Engineer: The target is a Mycobacterium TNT domain-containing protein: MIYPDKDDPAKPYAIPGTAHDMTEAEIWALDGTKVDRIGYPGGEWLAPVGTPYEARSLPHTNLDKPYFAYTVNVKAGLPPGWKLEESLAAPWFGHPGGGPQYKIIAPPDDWPKVQDLIDRGFLTRD

The starting design is a 64-residue minibinder: MSELEKFLEKLLELAKEGKMSPETKQELRKLFRQRKNFSKKDQKIFKKMEKKILEAMKEKYKKQ

This is the structural model for those sequences.
């Protein structure tokens, strides 16, 4: 099974040209909405609740992982210098992709995880 | 007034009233994803209205 690779431009996670850093208005439009992840909060990716599995371009082995949903609380803010990157999932694993997704971006020397946003109160587990 | 501007005016009124549901915010997010495909005129309208909607959401939040 061929996997995406952040270091190989021929194997992108996102459809080329669809990634952008979210503006303040875009982040505020997340307030009170729900995002989710298939997997423990040790990764850096989230998607809006309701994104079809096929649109996420995840391997079938992710169906064995736990599912968590979160509510966004914008008042808590992101850690200083952190941002969210929105993109559309590239096609992988026989799936069409195209679903919206969010990646946590941190300055060099920080290793962002969904758990960090939970700990800060930006995400609250449902 | 264009259909985009009419829709954004409705969103602004909802934001001022504190009635932006999560579903309505998701629809606004879909528009953000599509803005590169708008005409240059519509992109300018969207950018202006985005600022108004953001300020309305912040103002309602400050009041609780």
């Amino acid at each position: 099974m061929i996997y995406p690779d952040k270091d190989d431009p021929a194997k992108p996670y996102a459809i080329p040209g669809t990634a952008h850093d979210m503006t303040e208005a875009e982040i505020w439009a997340l307030d009170g909405t729900k995002v989710d992840r298939i997997g423990y909060p040790g990764g850096e990716w989230l998607a809006p609740v309701g994104t079809p599995y096929e649109a996420r371009s995840l391997p079938h082995t992710n169906l064995d992982k736990p599912y968590f949903a979160y509510t966004v609380n914008v008042k808590a803010g992101l850690p200083p210098g952190w941002k969210l990157e929105e993109s559309l999932a590239a096609p992988w694993f026989g799936h069409p992709g195209g679903g919206p997704q969010y990646k946590i971006i941190a300055p060099p020397d920080d290793w962002p995880k969904v758990q960090d946003l939970i700990d800060r109160g930006f995400l609250t587990r449902d | 007034m264009s259909e985009l501007e009419k829709f954004l005016e409705k969103l602004l009124e909802l934001a001022k009233e504190g009635k932006m549901s999560p579903e309505t915010k998701q629809e606004l997010r879909k528009l953000f994803r599509q803005r590169k495909n708008f005409s240059k005129k519509d992109q300018k309208i969207f950018k202006k209205m985005e600022k108004k909607i953001l300020e309305a959401m912040k103002e309602k939040y400050k009041k609780q």

Where is the site?

Analyst: It centers on the target helix carrying Glu24, Ala25, Glu26, Trp28, Ala29 and Leu30, flanked by Thr23, Asp31, Gly32 and Thr33, with His20, Lys75 and Glu86 nearby. All structures and binding effects here are predictions, not measurements.

Engineer: True or false: E50D, in binder helix 3, would favor binding.

Analyst: False; it is predicted to disfavor binding. Neither this variant nor the start docks reliably, so contacts cannot explain why.

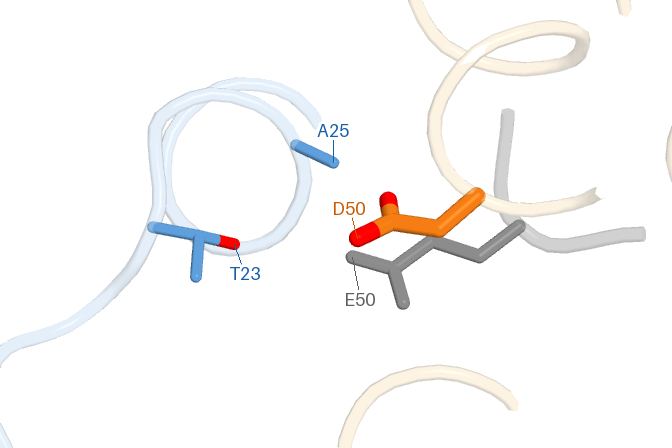
E50D near target Thr23 and Ala25, with the old side chain gray, the new one orange and target residues blue. Here and below, any dashes link polar atoms that lie close in one sampled model; the text follows the consensus of the predictions, so the two can differ.

Engineer: After R29P and F32V in helix 2, plus E50I, does binding go down?

Analyst: Yes, predicted binding goes down, again without a reliable pose. Proline may disrupt the helix, but its effect is not isolated.

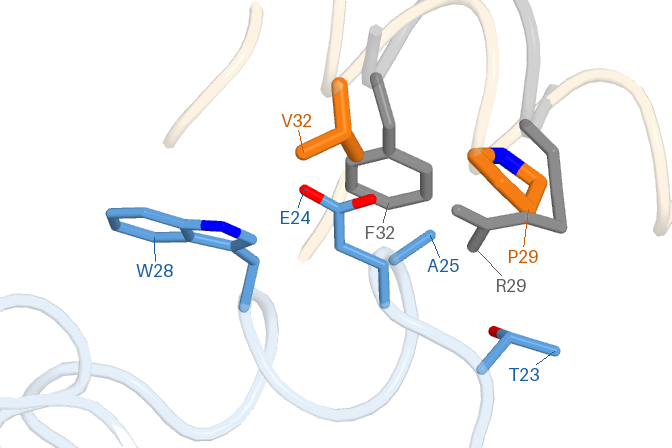
R29P and F32V near target Thr23, Glu24, Ala25 and Trp28, with the old binder laid onto the new pose.

Engineer: I'm thinking about Q26A in helix 2. Worth it?

Analyst: Probably, yes. A gain is predicted, and this becomes the working design. The binder now has a defined pose, though its Ala26 makes no lasting target contact. Alanine may help by stabilizing the helix.

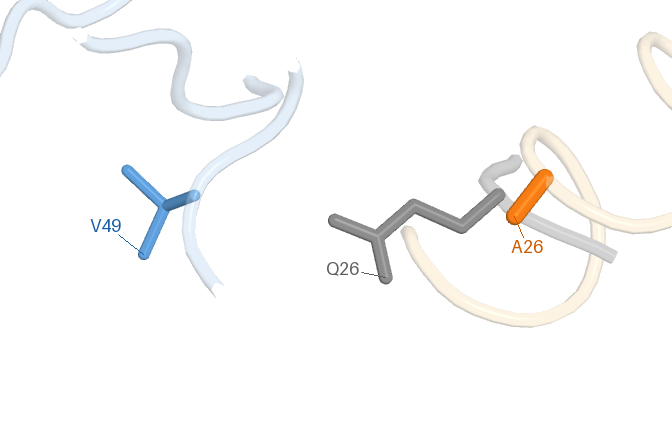
Q26A near target Val49.

Engineer: Binder Leu54, in helix 3, rests against target Glu24, Ala25 and Trp28. Is L54W likely to hurt?

Analyst: Yes, a large loss is predicted. The pose becomes uncertain, perhaps because tryptophan is too bulky for that patch.

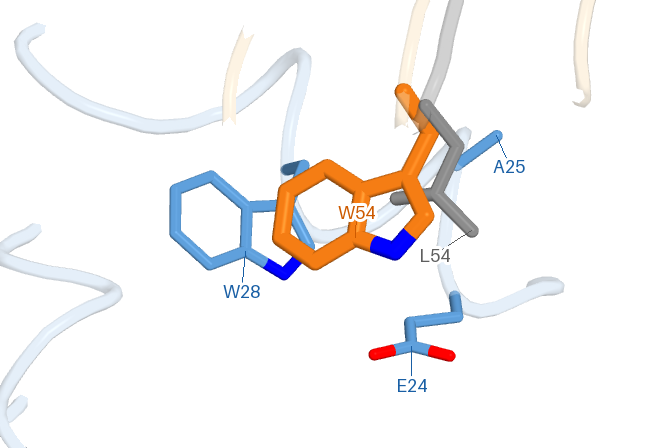
L54W laid onto the earlier design's pose, beside target Glu24, Ala25 and Trp28.

Engineer: Binder Lys25, in helix 2, touches target Ala29 and Thr33 and hydrogen-bonds to Asp31's backbone. How does binding shift with K25R?

Analyst: Predicted binding shifts downward. Arginine keeps the target Asp31 and Thr33 contacts but loses Ala29, and binder Arg29 loses its hydrogen bond to that alanine's backbone. The broader charged group may disturb the local fit.

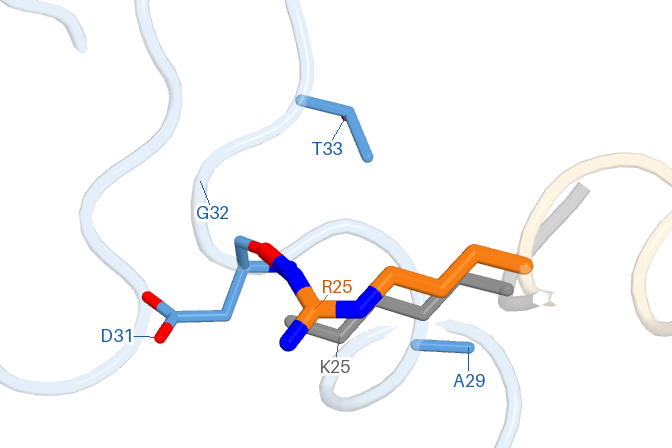
K25R beside target Ala29, Asp31, Gly32 and Thr33.

Engineer: Binder Lys58, in helix 3, forms a salt bridge with target Glu24 and lies against Trp28. True or false: K58Y would favor binding.

Analyst: False; it is predicted to disfavor binding strongly, leaving no dependable pose. Losing the charge pair is a likely cause.

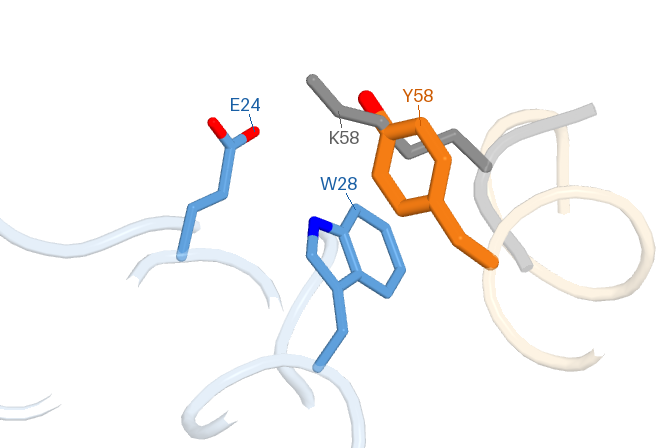
K58Y beside target Glu24 and Trp28.

Engineer: With K58L replacing that same lysine, does binding go down?

Analyst: Yes, predicted binding drops sharply, and docking is again uncertain. Neither an aromatic nor an aliphatic replacement serves, suggesting that the positive charge matters.

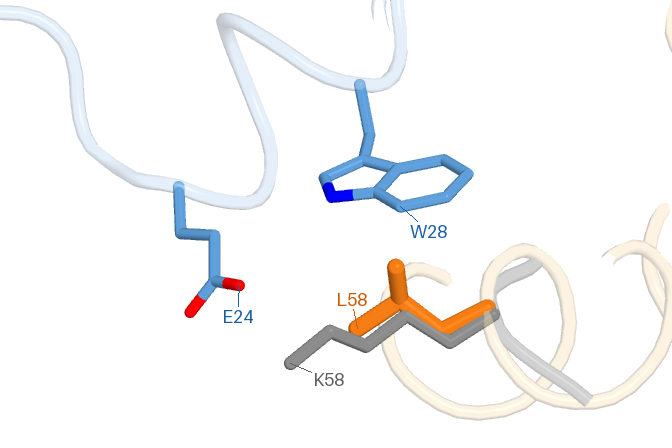
K58L laid onto the earlier design's pose, beside target Glu24 and Trp28.

Engineer: Binder Arg29 hydrogen-bonds to the backbone of target Ala29 and touches Leu30. Is R29Y worth it?

Analyst: Probably not; binding is predicted to fall steeply, with no settled pose. A rigid ring probably cannot reproduce arginine's flexible reach to the backbone.

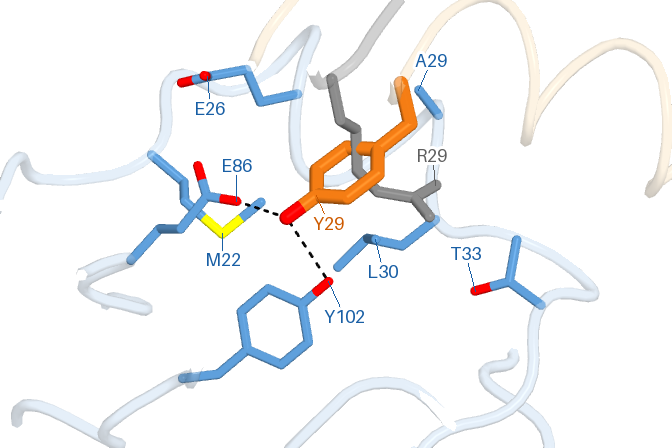
R29Y among target Glu26, Ala29, Leu30 and Tyr102.

Engineer: Binder Arg35, in helix 2, grazes target His20, Thr23 and Glu26. Would R35K hurt, combined with K25R and L54N at the contacts already described?

Analyst: Yes, a large loss is expected, and no clear pose emerges. K25R is unfavorable alone, and polar asparagine may suit leucine's patch poorly, but the contributions cannot be separated.

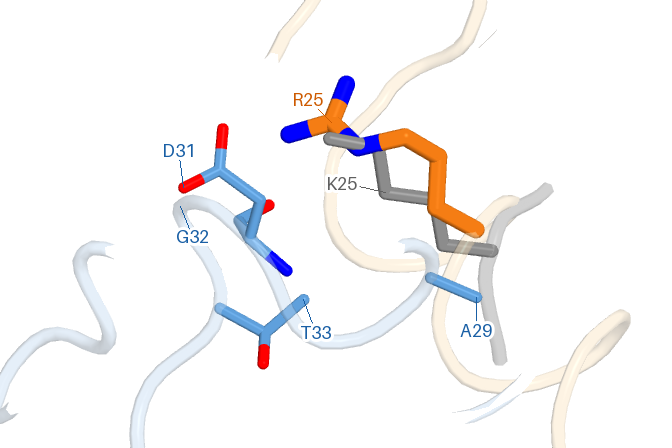
K25R laid onto the earlier design's pose, beside target Ala29, Asp31, Gly32 and Thr33.

Engineer: How does binding shift with L54Y, replacing the leucine against target Glu24, Ala25 and Trp28?

Analyst: It shifts far downward in the prediction, without reliable docking. As with tryptophan, a large ring seems to fit worse than leucine.

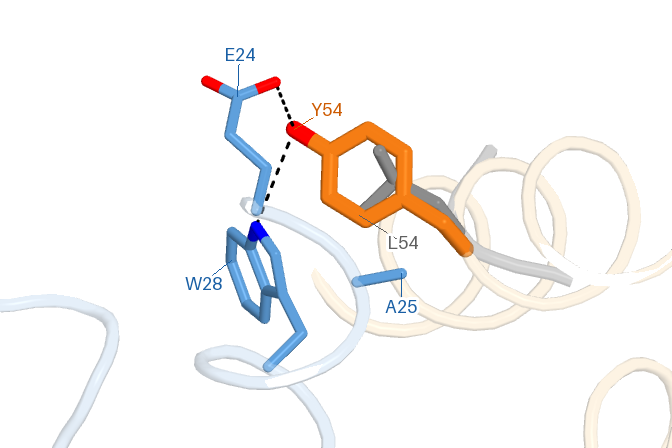
L54Y beside target Glu24, Ala25 and Trp28.

Engineer: Binder Tyr61, in helix 3, contacts target Trp28 and Lys75. True or false: Y61A would favor binding.

Analyst: True, by prediction, and it joins Q26A in the working design. Alanine keeps both contacts and adds a hydrogen bond from its backbone to target Lys75. Removing the ring may let that lysine approach.

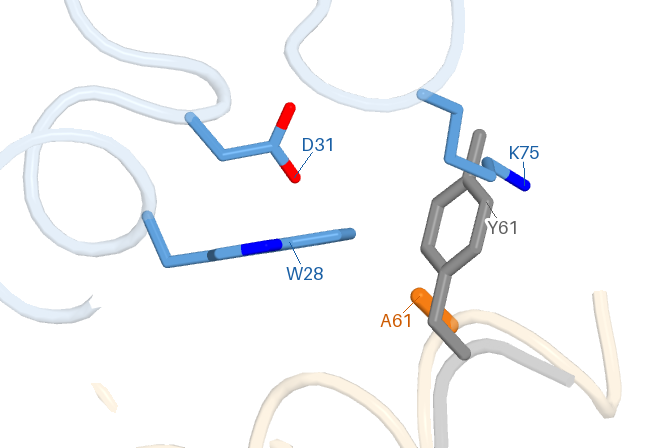
Y61A beside target Trp28, Asp31 and Lys75.

Engineer: Binder Lys25 and Leu54 retain their contacts, while Glu59 in helix 3 has no stable partner on the target. After K25R, L54I and E59K, does binding go down?

Analyst: Yes, modelled binding goes far down, and the pose is unresolved. Isoleucine's different branching may compound the cost of K25R, though this variant cannot establish that.

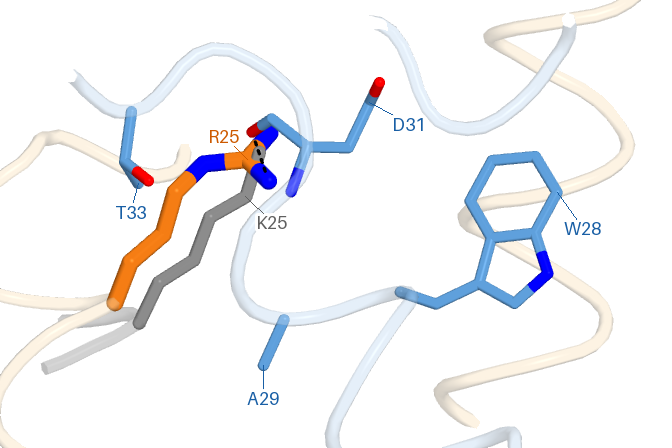
K25R beside target Trp28, Ala29, Asp31 and Thr33.

Engineer: Binder Arg29 now touches target Ala29 and Leu30 and hydrogen-bonds to Ala29's backbone and Tyr102. Binder Arg35 pairs with target Glu26, and the binder's terminal Gln64 brushes target Lys75. Are R29L, R35L and Q64R worth it?

Analyst: Probably not; a steep fall is predicted. Binder Leu29 lies against target Glu26, Ala29 and Leu30, and binder Arg64 forms a salt bridge with target Asp31. However, both hydrogen bonds and the Glu26 bridge vanish, as does binder Ala61's packing against target Lys75. Those losses likely outweigh the gains.

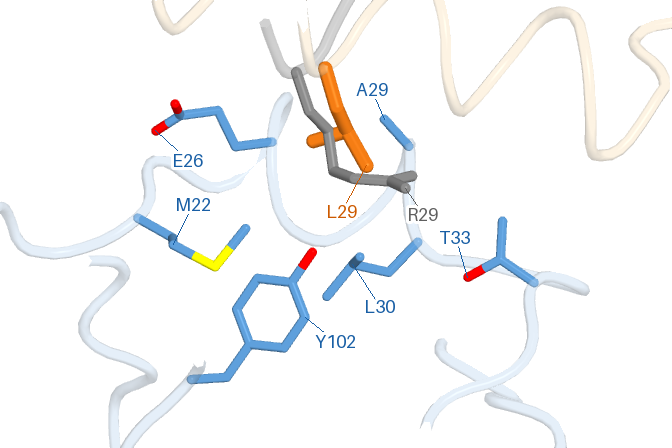
R29L among target Glu26, Ala29, Leu30 and Tyr102.

Engineer: In binder helix 2, Pro22 grazes target Thr33 and Leu28 touches target Ala29. Lys60, in helix 3, has no lasting contact. Are P22L, L28F and K60A likely to hurt?

Analyst: No, they are predicted to help, and all three enter the working design. Binder Leu22 covers target Gly32 and Thr33, binder Phe28 spans target Ala25 and Ala29, and Ala60 stays uninvolved. Binder Phe32 and Glu50 gain packing against target Thr23, while binder Lys25 leaves target Thr33. Broader packing plausibly explains the gain, with no single edit isolated.

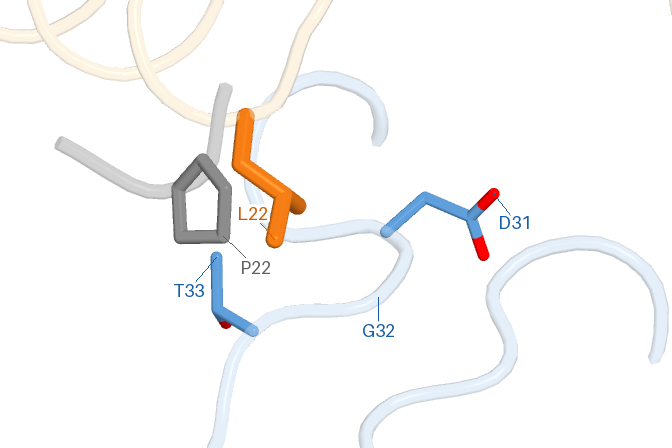
P22L beside target Asp31, Gly32 and Thr33.

Engineer: Binder Glu27, in helix 2, makes no consistent target contact. How does binding shift, if at all, with E27Q?

Analyst: Predicted binding hardly shifts, so the working design stays. Glutamine does not engage the target either.

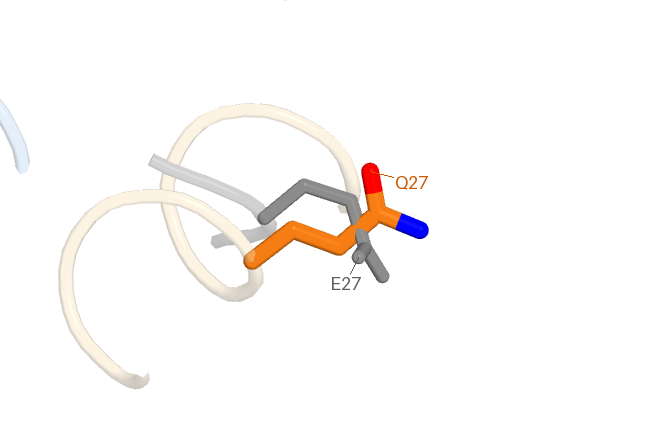
E27Q, with no target residue close enough to draw.

Engineer: Binder Lys10, in helix 1, is also off the interface. True or false: K10E would favor binding.

Analyst: False; computed binding is about the same, and the edit is not kept. The reversed charge is probably too distant to matter.

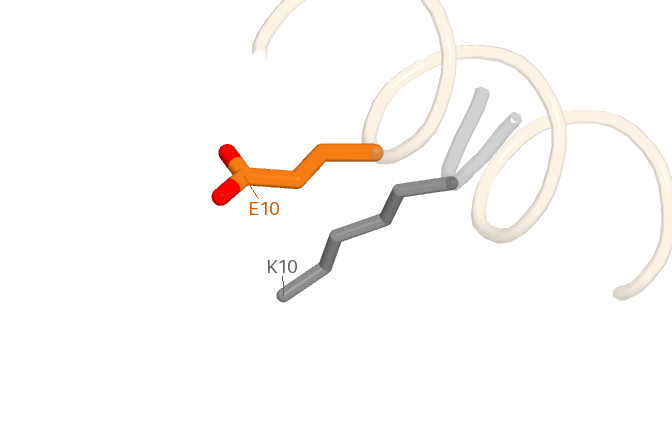
K10E, with no target residue close enough to draw.

Engineer: Binder Leu22 covers target Gly32 and Thr33, helix 2's Arg33 pairs with target Glu86, and binder Gln64 brushes target Lys75. After L22A, R33H and Q64R, does binding go down?

Analyst: Yes, predicted binding goes down. Binder Ala22 only grazes target Thr33, His33 offers target Glu86 a hydrogen bond in place of a salt bridge, and binder Glu50 loses its packing against target Thr23. Binder Arg64's bridge to target Asp31 apparently cannot compensate.

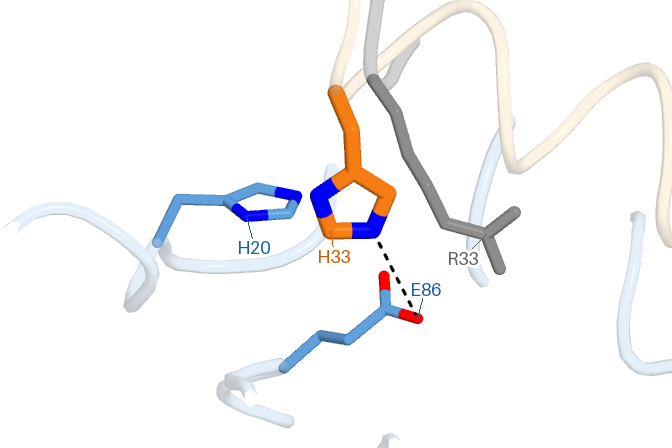
R33H beside target His20 and Glu86.

Engineer: Binder Phe7 and Lys10 in helix 1, and Leu31 in helix 2, lack stable target contacts. Are F7I, K10E and L31F worth it?

Analyst: Not for binding; little change is expected, probably because the replacements also stay off the interface. The working design stands.

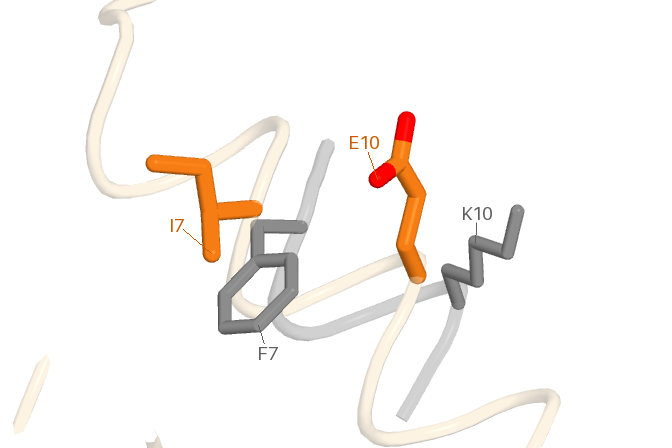
F7I and K10E, with no target residue close enough to draw.

Engineer: Which design comes out best?

Analyst: The one carrying P22L, Q26A, L28F, K60A and Y61A, with a confidently modelled interface and far better predicted binding than the start: MSELEKFLEKLLELAKEGKMSLETKAEFRKLFRQRKNFSKKDQKIFKKMEKKILEAMKEAAKKQ

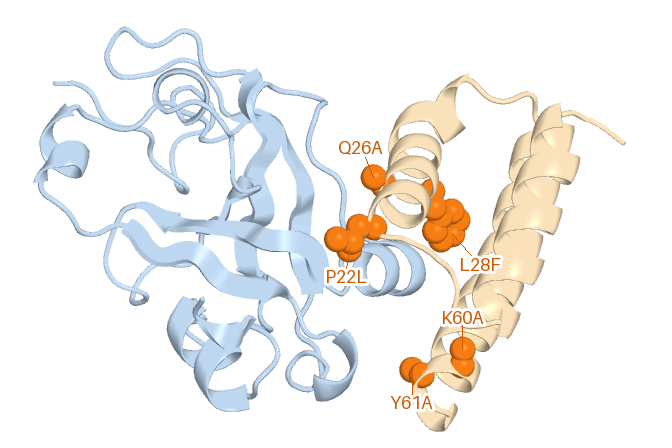
The final complex, with the target pale blue, the binder pale orange and side chains that differ from the start as orange spheres.

Engineer: What does this target want from a binder?

Analyst: The predictions favor two helices that combine close packing with polar anchors. On binder helix 2, they favor nonpolar Leu22, Phe28 and Phe32 along the target stretch from Thr23 to Thr33, and a small alanine at 26. Positively charged Lys25, Arg29 and Arg33 reach target Asp31, the Ala29 backbone and Glu86, respectively.

On binder helix 3, they favor Leu54, Met57, Lys58 and a small Ala61 around target Trp28, with Lys58 pairing with target Glu24 and Glu50 hydrogen-bonding to target Thr23. Support for Phe32 and Met57 comes mainly from contacts, and that for Leu22, Phe28 and Arg33 from combined edits.

The predictions disfavor large rings at binder position 54, arginine at 25, and trading the charged residues at 29 or 58 for hydrophobic ones. The edits at 7, 10, 27 and 31 offer no expected gain.